# Minibinder design against HapK

The target is the REDY-like protein HapK from an Actinomycetes bacterium.

Target sequence: MKIFVLYRLKDGVSFDTYKRWSLGEDQPTLRVHTDVARFSVYATTAADASTAPYDVVEEIEVADLEAWTRVTESSDVKALGPAFEGFVDPDSVCILLGEEIAE

Starting binder sequence: SRRYLSYEQLLKIIKIYSSEESYKEIKKALDEKESPEEIKKVVRENISSIRLYYFILSAIKNVMGFSKSFFSNN

The two are predicted to dock like this:
């Protein structure tokens, strides 16, 4: 199953600072977890910047919600929590559960 | 609709993520239609992972129709 996590960075947060943390800490930690089949992070812009609601899209693939629970409750992933909370505008957070449209 | 979770689906999600006691406390706050601030407090007290907390709050917002300011710290 796919989980999409969309958010804006807080005002005053440097995108380069977020990117360094994402590449150096967040992504390596999530990707080595056995329940995570995919973890990809995208910097996003709207074609019209005045309407861009999000700065970041996370794409996560897990078998099911029980697997996602194991990932989020693991000590290594929980240790990322304070930094994540420091970067992310909490009012912007949108989470989508995705199912591929396929044959 | 595929846009919205049912209340039953929300409760299943919360039950996956919480102990029996935590599930009961969160469910009670939702059933009693507590304020957004009280619901956030109950969930935060029962869910230690920040990412899991935001996931559960996003699911609650989807079902309960809370405003965008629901996630902001007041």
């Amino acid at each position: 199953m796919k989980i999409f996590v969309l958010y804006r960075l807080k005002d005053g947060v440097s995108f380069d600072t977020y990117k360094r943390w994402s590449l150096g800490e967040d992504q390596p930690t999530l990707r080595v977890h056995t329940d995570v089949a995919r973890f990809s992070v995208y910097a996003t812009t709207a074609a019209d910047a005045s309407t861009a609601p999000y700065d970041v899209v996370e794409e996560i693939e897990v078998a099911d919600l029980e697997a996602w629970t194991r990932v989020t409750e693991s000590s290594d992933v929980k240790a990322l929590g304070p930094a994540f909370e420091g970067f992310v505008d909490p009012d912007s957070v949108c989470i989508l559960l995705g199912e591929e449209i396929a044959e | 609709s595929r846009r919205y979770l049912s209340y039953e689906q929300l409760l299943k999600i919360i039950k996956i993520y919480s102990s029996e006691e935590s599930y009961k406390e969160i469910k009670k706050a939702l059933d009693e239609k507590e304020s957004p601030e009280e619901i956030k407090k109950v969930v935060r007290e029962n869910i230690s992972s920040i990412r899991l907390y935001y996931f559960i709050l996003s699911a609650i917002k989807n079902v309960m129709g809370f405003s965008k300011s629901f996630f902001s710290n007041n």

All structures and binding effects described here are inferred by computation, and none has been observed experimentally.

## Helix 4 and its partners on the target

Trial 1, Y17L/I50F/S72A, ranks better than the starting design and becomes the parent sequence. In binder helix 4, I50 lies against target G81 and E85, whereas F50 covers L80, G81 and F84, plausibly a better match of nonpolar surfaces. In helix 1, position 17 trades target T69 for L65, while loop position 72 loses its backbone hydrogen bond to target D91. Binder R44 gains a salt bridge with target E85, and binder R51 shifts from target F84 to W68 and T72. The credit cannot be divided among the mutations.

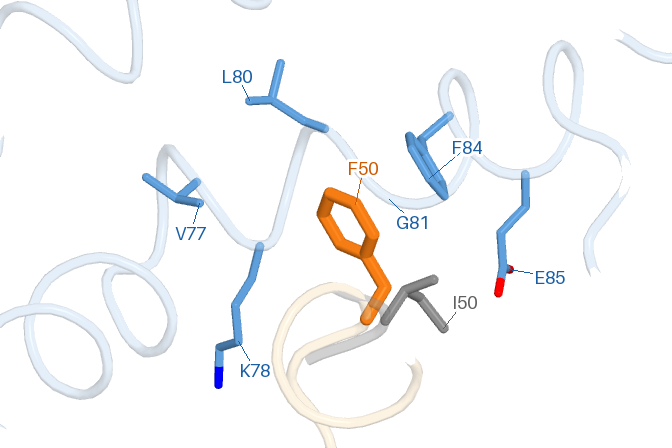
I50F beside target L80, G81, F84 and E85, with the old side chain in gray, the new one in orange and target residues in blue. Each close-up shows one of several predicted models, with close polar atoms joined by dashes; the description keeps to bonds found in a majority of the models.

Trial 2, F50E/F55N, ranks far worse and is discarded. No reliable complex is predicted. In the parent sequence, F55 of helix 4 sits against a hydrophobic patch formed by target I3, W68, I95 and L97. Replacing both phenylalanines with polar residues probably removes much of the nonpolar burial holding the helix in place.

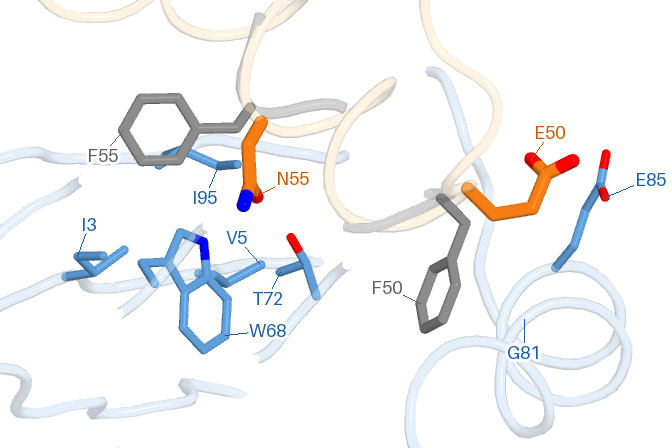
F55N and F50E with target I3, W68, G81, E85 and I95.

With I13F/F55Y, trial 3 is predicted to bind much worse, and the binder's placement becomes uncertain. Binder I13 normally touches target L65 from helix 1, where a ring may be too bulky. Tyrosine at 55 brings a hydroxyl to the hydrophobic patch, where it may lack a partner. Either could be responsible, and both are dropped.

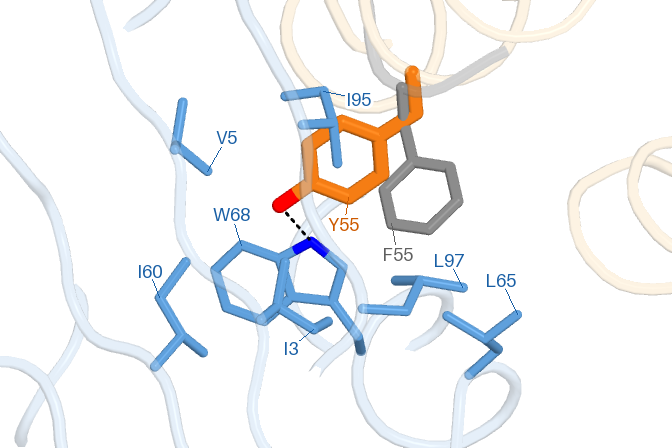
F55Y among target I3, L65, W68, I95 and L97.

Trial 4 combines S35E/F50P/L52A and ranks far lower, without a dependable binding mode. Binder S35 lies in a loop with no lasting target contact, while L52 of helix 4 rests on target T72 and E73. Proline at 50 removes the ring that covers target L80, G81 and F84 and restricts the backbone. That makes it a reasonable suspect, though the trial does not isolate it.

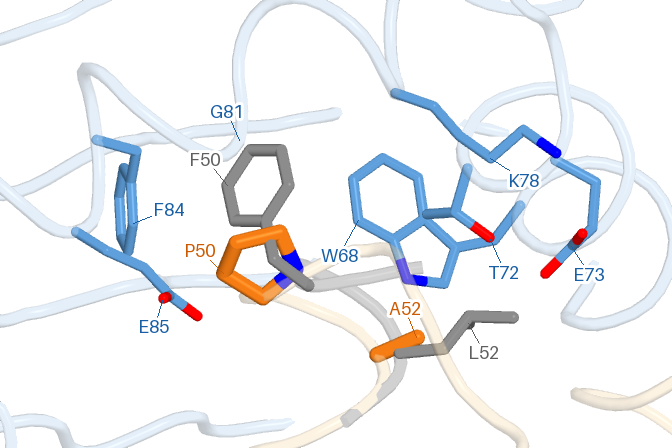
F50P and L52A near target T72, E73, G81 and F84.

For R51M/L52F in trial 5, predicted binding is much weaker. Binder R51 in helix 4 forms salt bridges with target D26 and E58, which neutral methionine gives up while touching target V5 and T72. F52 extends its position's reach to target W68 and T69, but contacts elsewhere disappear, including binder F55 with target I3. The added nonpolar surface seems a poor exchange for the charge pairing.

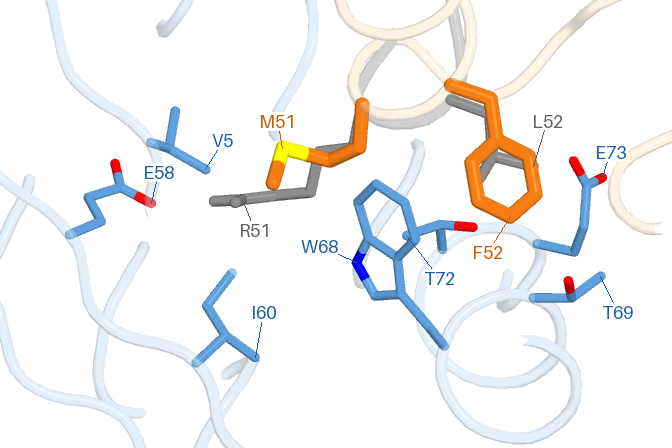
R51M and L52F with target V5, E58, W68, T69, T72 and E73.

Trial 6, I16E/F50W, also ranks far worse, and the model cannot place the binder with confidence. I16 in binder helix 1 lies against target L65 and E66, so glutamate would put a negative charge beside both a leucine and another acid. Tryptophan keeps position 50 aromatic but may be too large for the surface around target G81.

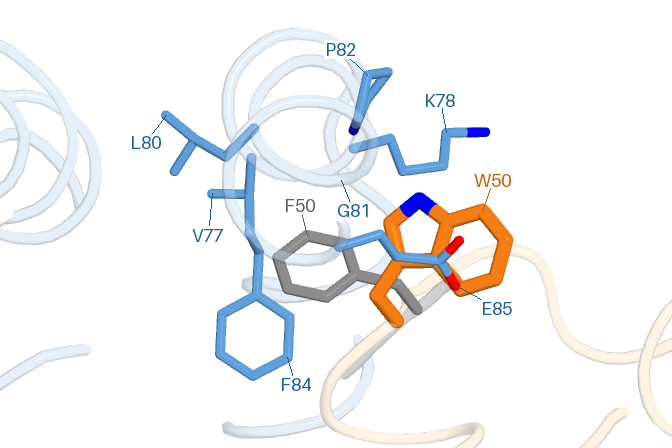
F50W beside target L80, G81, F84 and E85.

Trial 7, R51V/L52S, is predicted to bind far worse and yields no trustworthy complex. Valine at binder position 51 has neither the reach nor the charge to engage target D26 and E58. Serine at 52 offers little to replace leucine's contact with target T72 and E73, and both new residues are less favorable in a helix. The parent sequence remains that of trial 1.

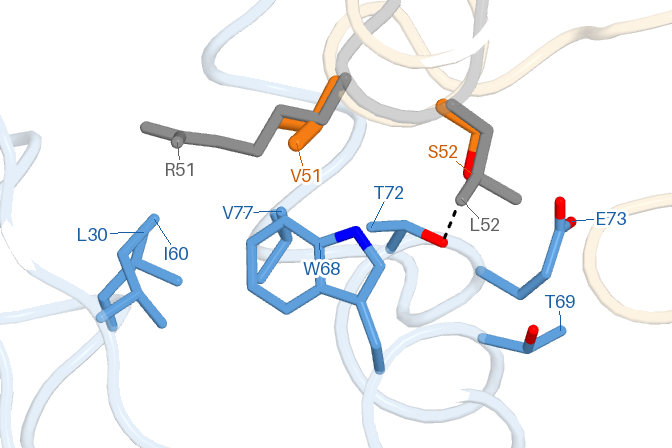
R51V and L52S near target W68, T69, T72 and E73.

## The loops on either side of helix 4

Trial 8, L52A/F71L, ranks higher, and both mutations are carried forward. Binder A52 only grazes target T72, so the leucine's broader contact appears dispensable. In the C-terminal loop, position 71 moves from target D91 to V93, a more natural partner for a hydrophobic side chain. Binder N73 picks up target P90, and binder I16 gains a backbone hydrogen bond to target T69. Binder L17 swaps target L65 for T69, and binder Y54 loses target V93.

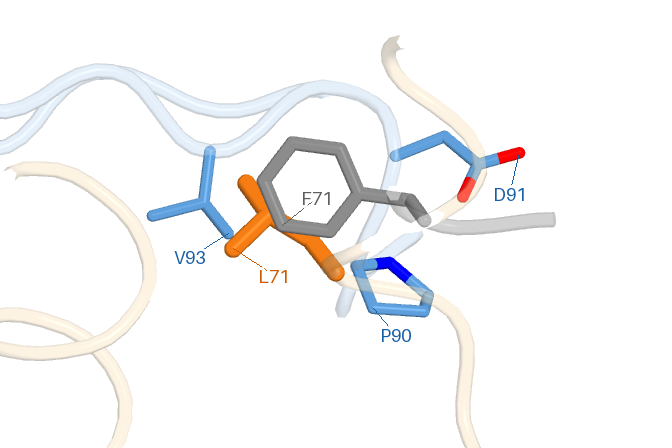
F71L with target P90, D91 and V93.

S48D/V63A ranks better in trial 9 and gives the next parent sequence. In the loop before helix 4, binder S48 hydrogen-bonds to target K78, and D48 turns this into a salt bridge, although it also comes near the like charge of target E73. Position 63 in helix 4 has no persistent target contact as either residue. Binder L17 regains target L65. The new charge pair is the most visible explanation, but an indirect effect of V63A is possible.

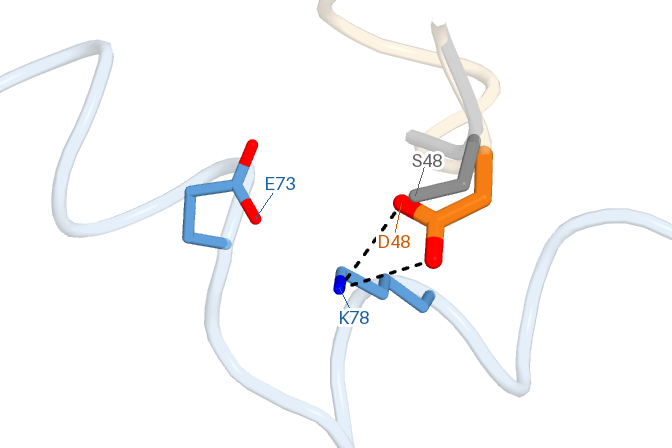
S48D with target E73 and K78.

Trial 10, A52L/L71F, ranks worse and is not kept. It reverses trial 8: binder L52 again meets target T72 and E73, while F71 leaves target V93 and only brushes D91. Binder I16 and L17 lose their interactions with target T69, and binder N73 loses target P90, though binder S58 gains a hydrogen bond to the target I95 backbone. The comparison supports A52 and L71 as a pair without separating them.

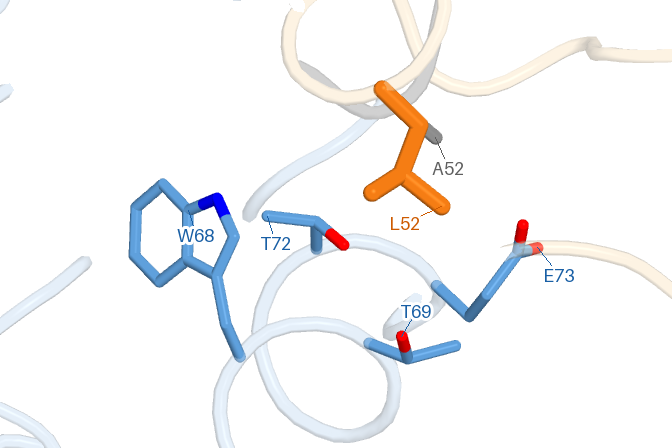
A52L near target W68, T69, T72 and E73.

Trial 11, D48P/S49A, ranks about the same, so the parent sequence stays. Binder P48 gives up the salt bridge with target K78 but also removes the charge near E73. A49 loses serine's hydrogen bond to the target T72 backbone while still touching K78. New interactions may compensate, including a salt bridge from binder K40 to target D91 and contact between binder F50 and target K78. This loop's polar contacts appear replaceable.

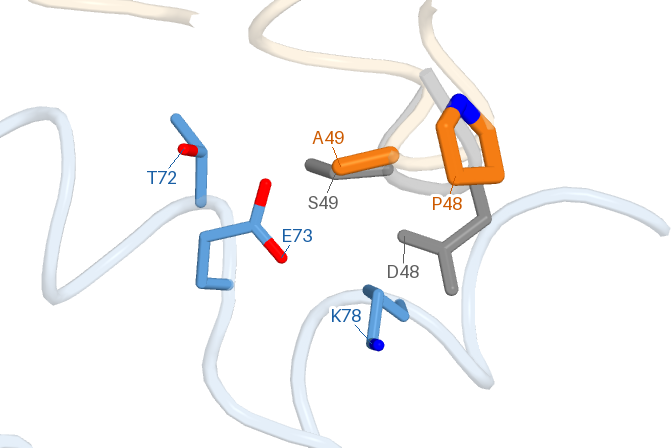
S49A and D48P with target T72, E73 and K78.

## The hydrophobic patch and the surface around target D91

Predicted binding is weaker for F55Y/K68R in trial 12, and neither mutation is retained. The binder shifts on the target. Y55 hydrogen-bonds to target E58 and touches V5 and F84, keeping W68 and I95 but leaving I3, L65 and L97. In the C-terminal loop, R68 meets target D91 more fully than lysine does. Binder Y4 reaches target C94, I95 and L96, while binder I13 and I16 come away from target L65. Satisfying the tyrosine hydroxyl may come at the cost of helix 1's fit.

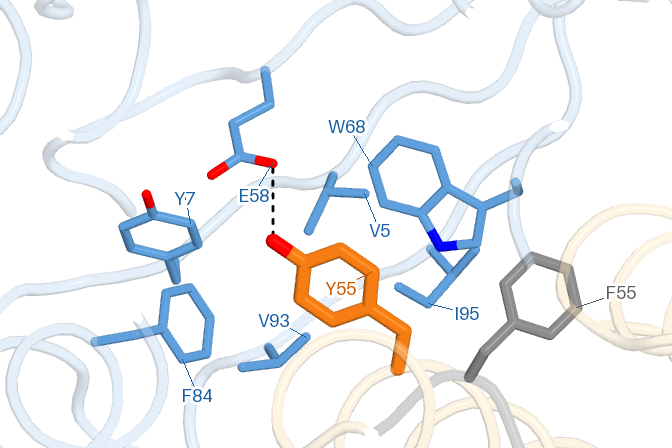
F55Y with target V5, E58, W68, F84 and I95.

Trial 13, L17M/S69G, is predicted to bind better and becomes the parent sequence. Binder M17 keeps target L65 but loses T69, as does the backbone of binder I16. S69 in the C-terminal loop hardly reaches target D91, whereas G69 forms a backbone hydrogen bond with it. Binder L71 gains one too, and binder A72 settles against the same aspartate. Glycine's backbone freedom may let the loop fit around D91, though methionine could also contribute.

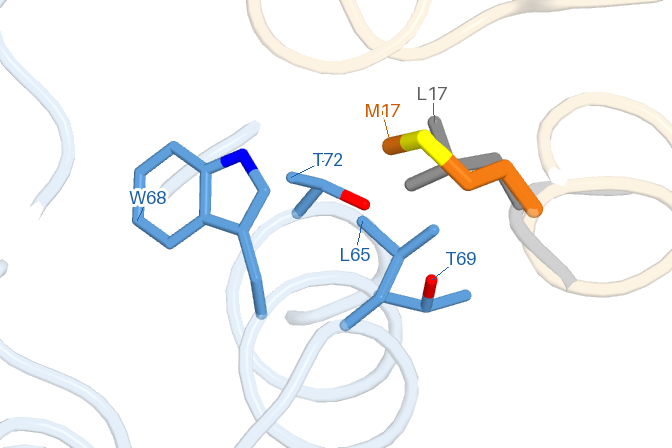
L17M near target L65, W68, T69 and T72.

## Charged and aromatic contacts in and around helix 4

Trial 14, R44E/D48E, ranks lower and is set aside. R44 in binder helix 3 pairs with target E85, and reversing its charge ends that interaction. Binder E48 preserves the salt bridge with target K78, which points to position 44 as the likelier cause. The backbone hydrogen bond from binder L71 to target D91 is also lost.

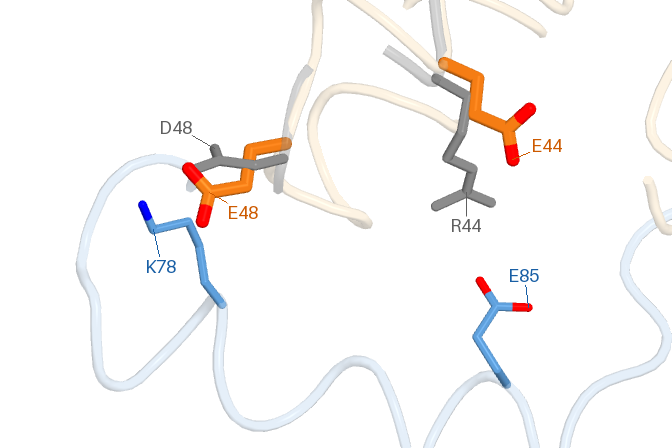
D48E and R44E with target K78 and E85.

With S49L/F55I/F70M, trial 15 ranks far worse, and no convincing bound arrangement emerges. Leucine at binder position 49 cannot make serine's hydrogen bond to target T72, while loop residue F70 has only marginal contact with target D91 to lose. Isoleucine at 55 is hydrophobic, but it is shorter and branched and may not span the patch from target I3 to L97. Shape probably matters here, although the other mutations cloud the comparison.

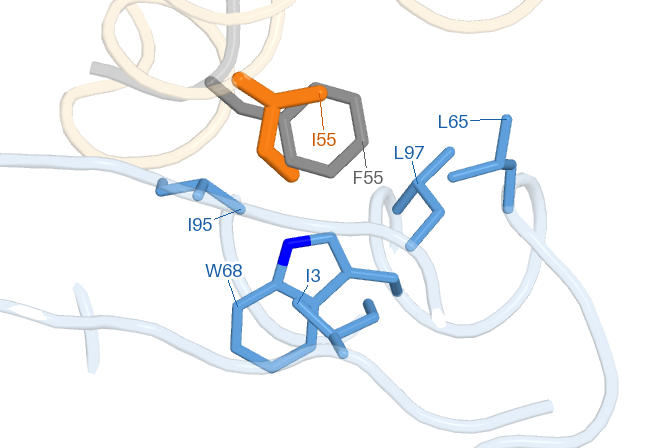
F55I among target I3, L65, W68, I95 and L97.

Trial 16, R51E/N73R, is predicted to bind much worse. Binder E51 still touches target W68 and T72, but it loses the salt bridges and brings a negative charge toward target D26 and E58. R73, near the binder's C-terminus, gives up asparagine's contact with target P90, and binder L71 loses its hydrogen bond to target D91.

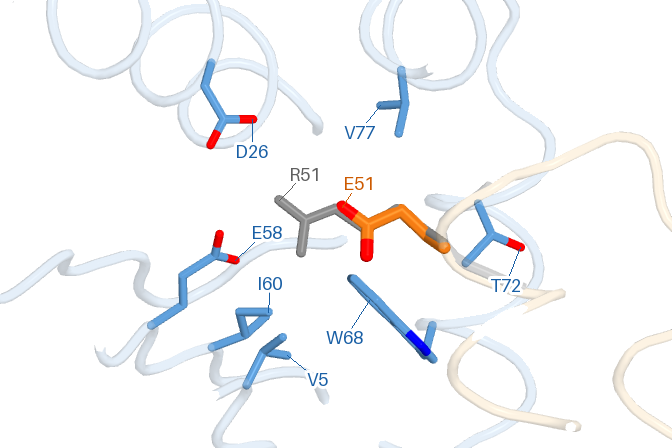
R51E with target D26, E58, W68 and T72.

F50M/N73R ranks worse in trial 17. Like the original isoleucine, binder M50 touches target G81 and E85 and misses L80 and F84. R73 again makes no lasting contact, and binder G69 and L71 both lose their hydrogen bonds to target D91. Since trial 16 shares N73R, its larger drop suggests that reversing the charge at 51 costs more than putting methionine at 50.

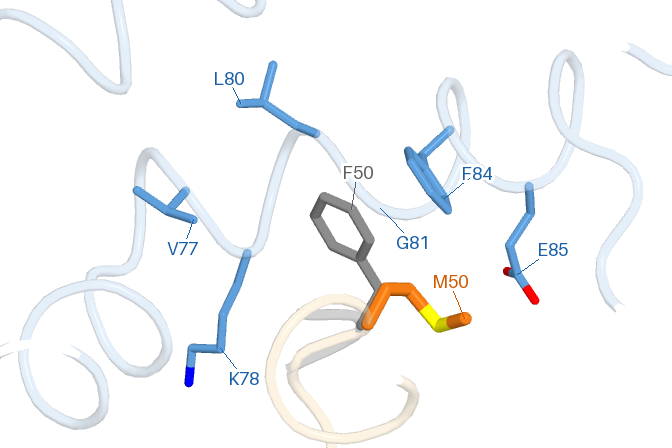
F50M beside target L80, G81, F84 and E85.

Trial 18, I16Q/R51T, ranks lower and leaves the parent sequence unchanged. Binder Q16 retains contact with target L65 and E66, but T51 keeps only target T72, losing W68 and the salt bridges. The C-terminal loop loses its hydrogen bonds to target D91 and its contact with V93. Gains elsewhere, including binder M17 with target W68 and binder K40 with target D91, may soften the loss, but the contacts do not clearly explain why it is milder than with other substitutions at 51.

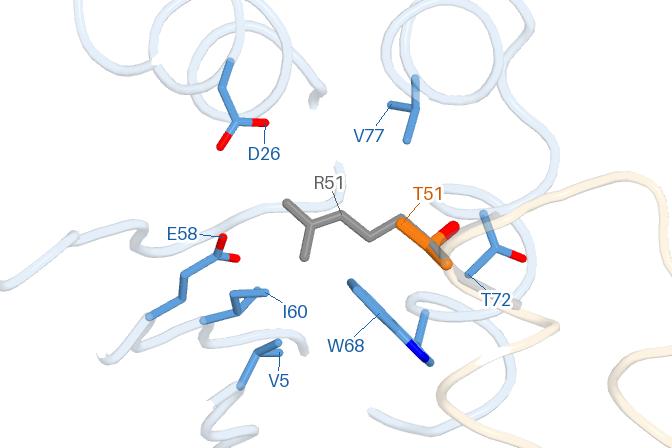
R51T with target D26, E58, W68 and T72.

## The complete interface

The best design comes from trial 13 and carries Y17M/S48D/I50F/L52A/V63A/S69G/F71L/S72A relative to the start. It ranks far better than the starting design, and its interface is predicted with confidence.

Final binder sequence: SRRYLSYEQLLKIIKIMSSEESYKEIKKALDEKESPEEIKKVVRENIDSFRAYYFILSAIKNAMGFSKGFLANN

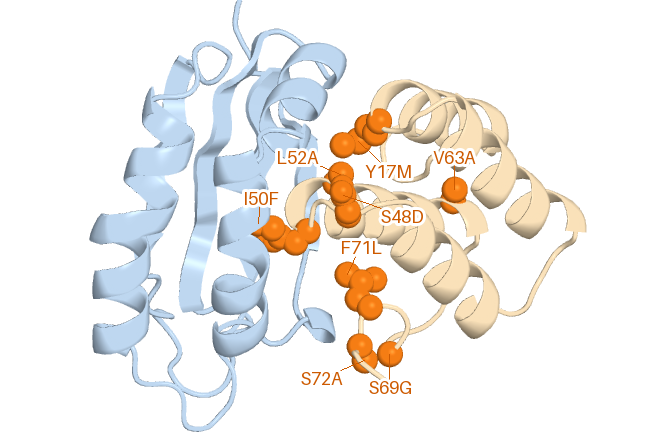
The whole final complex, with the target in pale blue, the binder in pale orange and side chains that differ from the start as orange spheres.

## What HapK wants from a binder

The predictions favor an interface centered on binder helix 4. Position 50 suits phenylalanine over target L80, G81 and F84. Position 51 suits arginine, long enough to lie along target W68 and T72 and pair with D26 and E58. Position 55 suits phenylalanine against target I3, L65, W68, I95 and L97. Binder Y54 adds contact with target F84, P90 and V93 and a hydrogen bond to E85, though it is never varied.

Around this core, the predictions favor nonpolar residues at binder positions 13, 16 and 17 against target L65, and arginine at 44 opposite target E85. Aspartate at 48 pairs with target K78 but seems optional. Alanine at 52 is favored together with leucine at 71, which meets target V93. Glycine at 69 appears to help the loop backbone engage target D91, while asparagine at 73 touches target P90.

The predictions disfavor acids at binder positions 16, 44, 50 and 51, loss of the positive charge at 51, and replacement of either central phenylalanine, even by another aromatic residue. Every trial combines mutations, so these preferences are inferred from recurring patterns and modelled contacts rather than from isolated substitutions.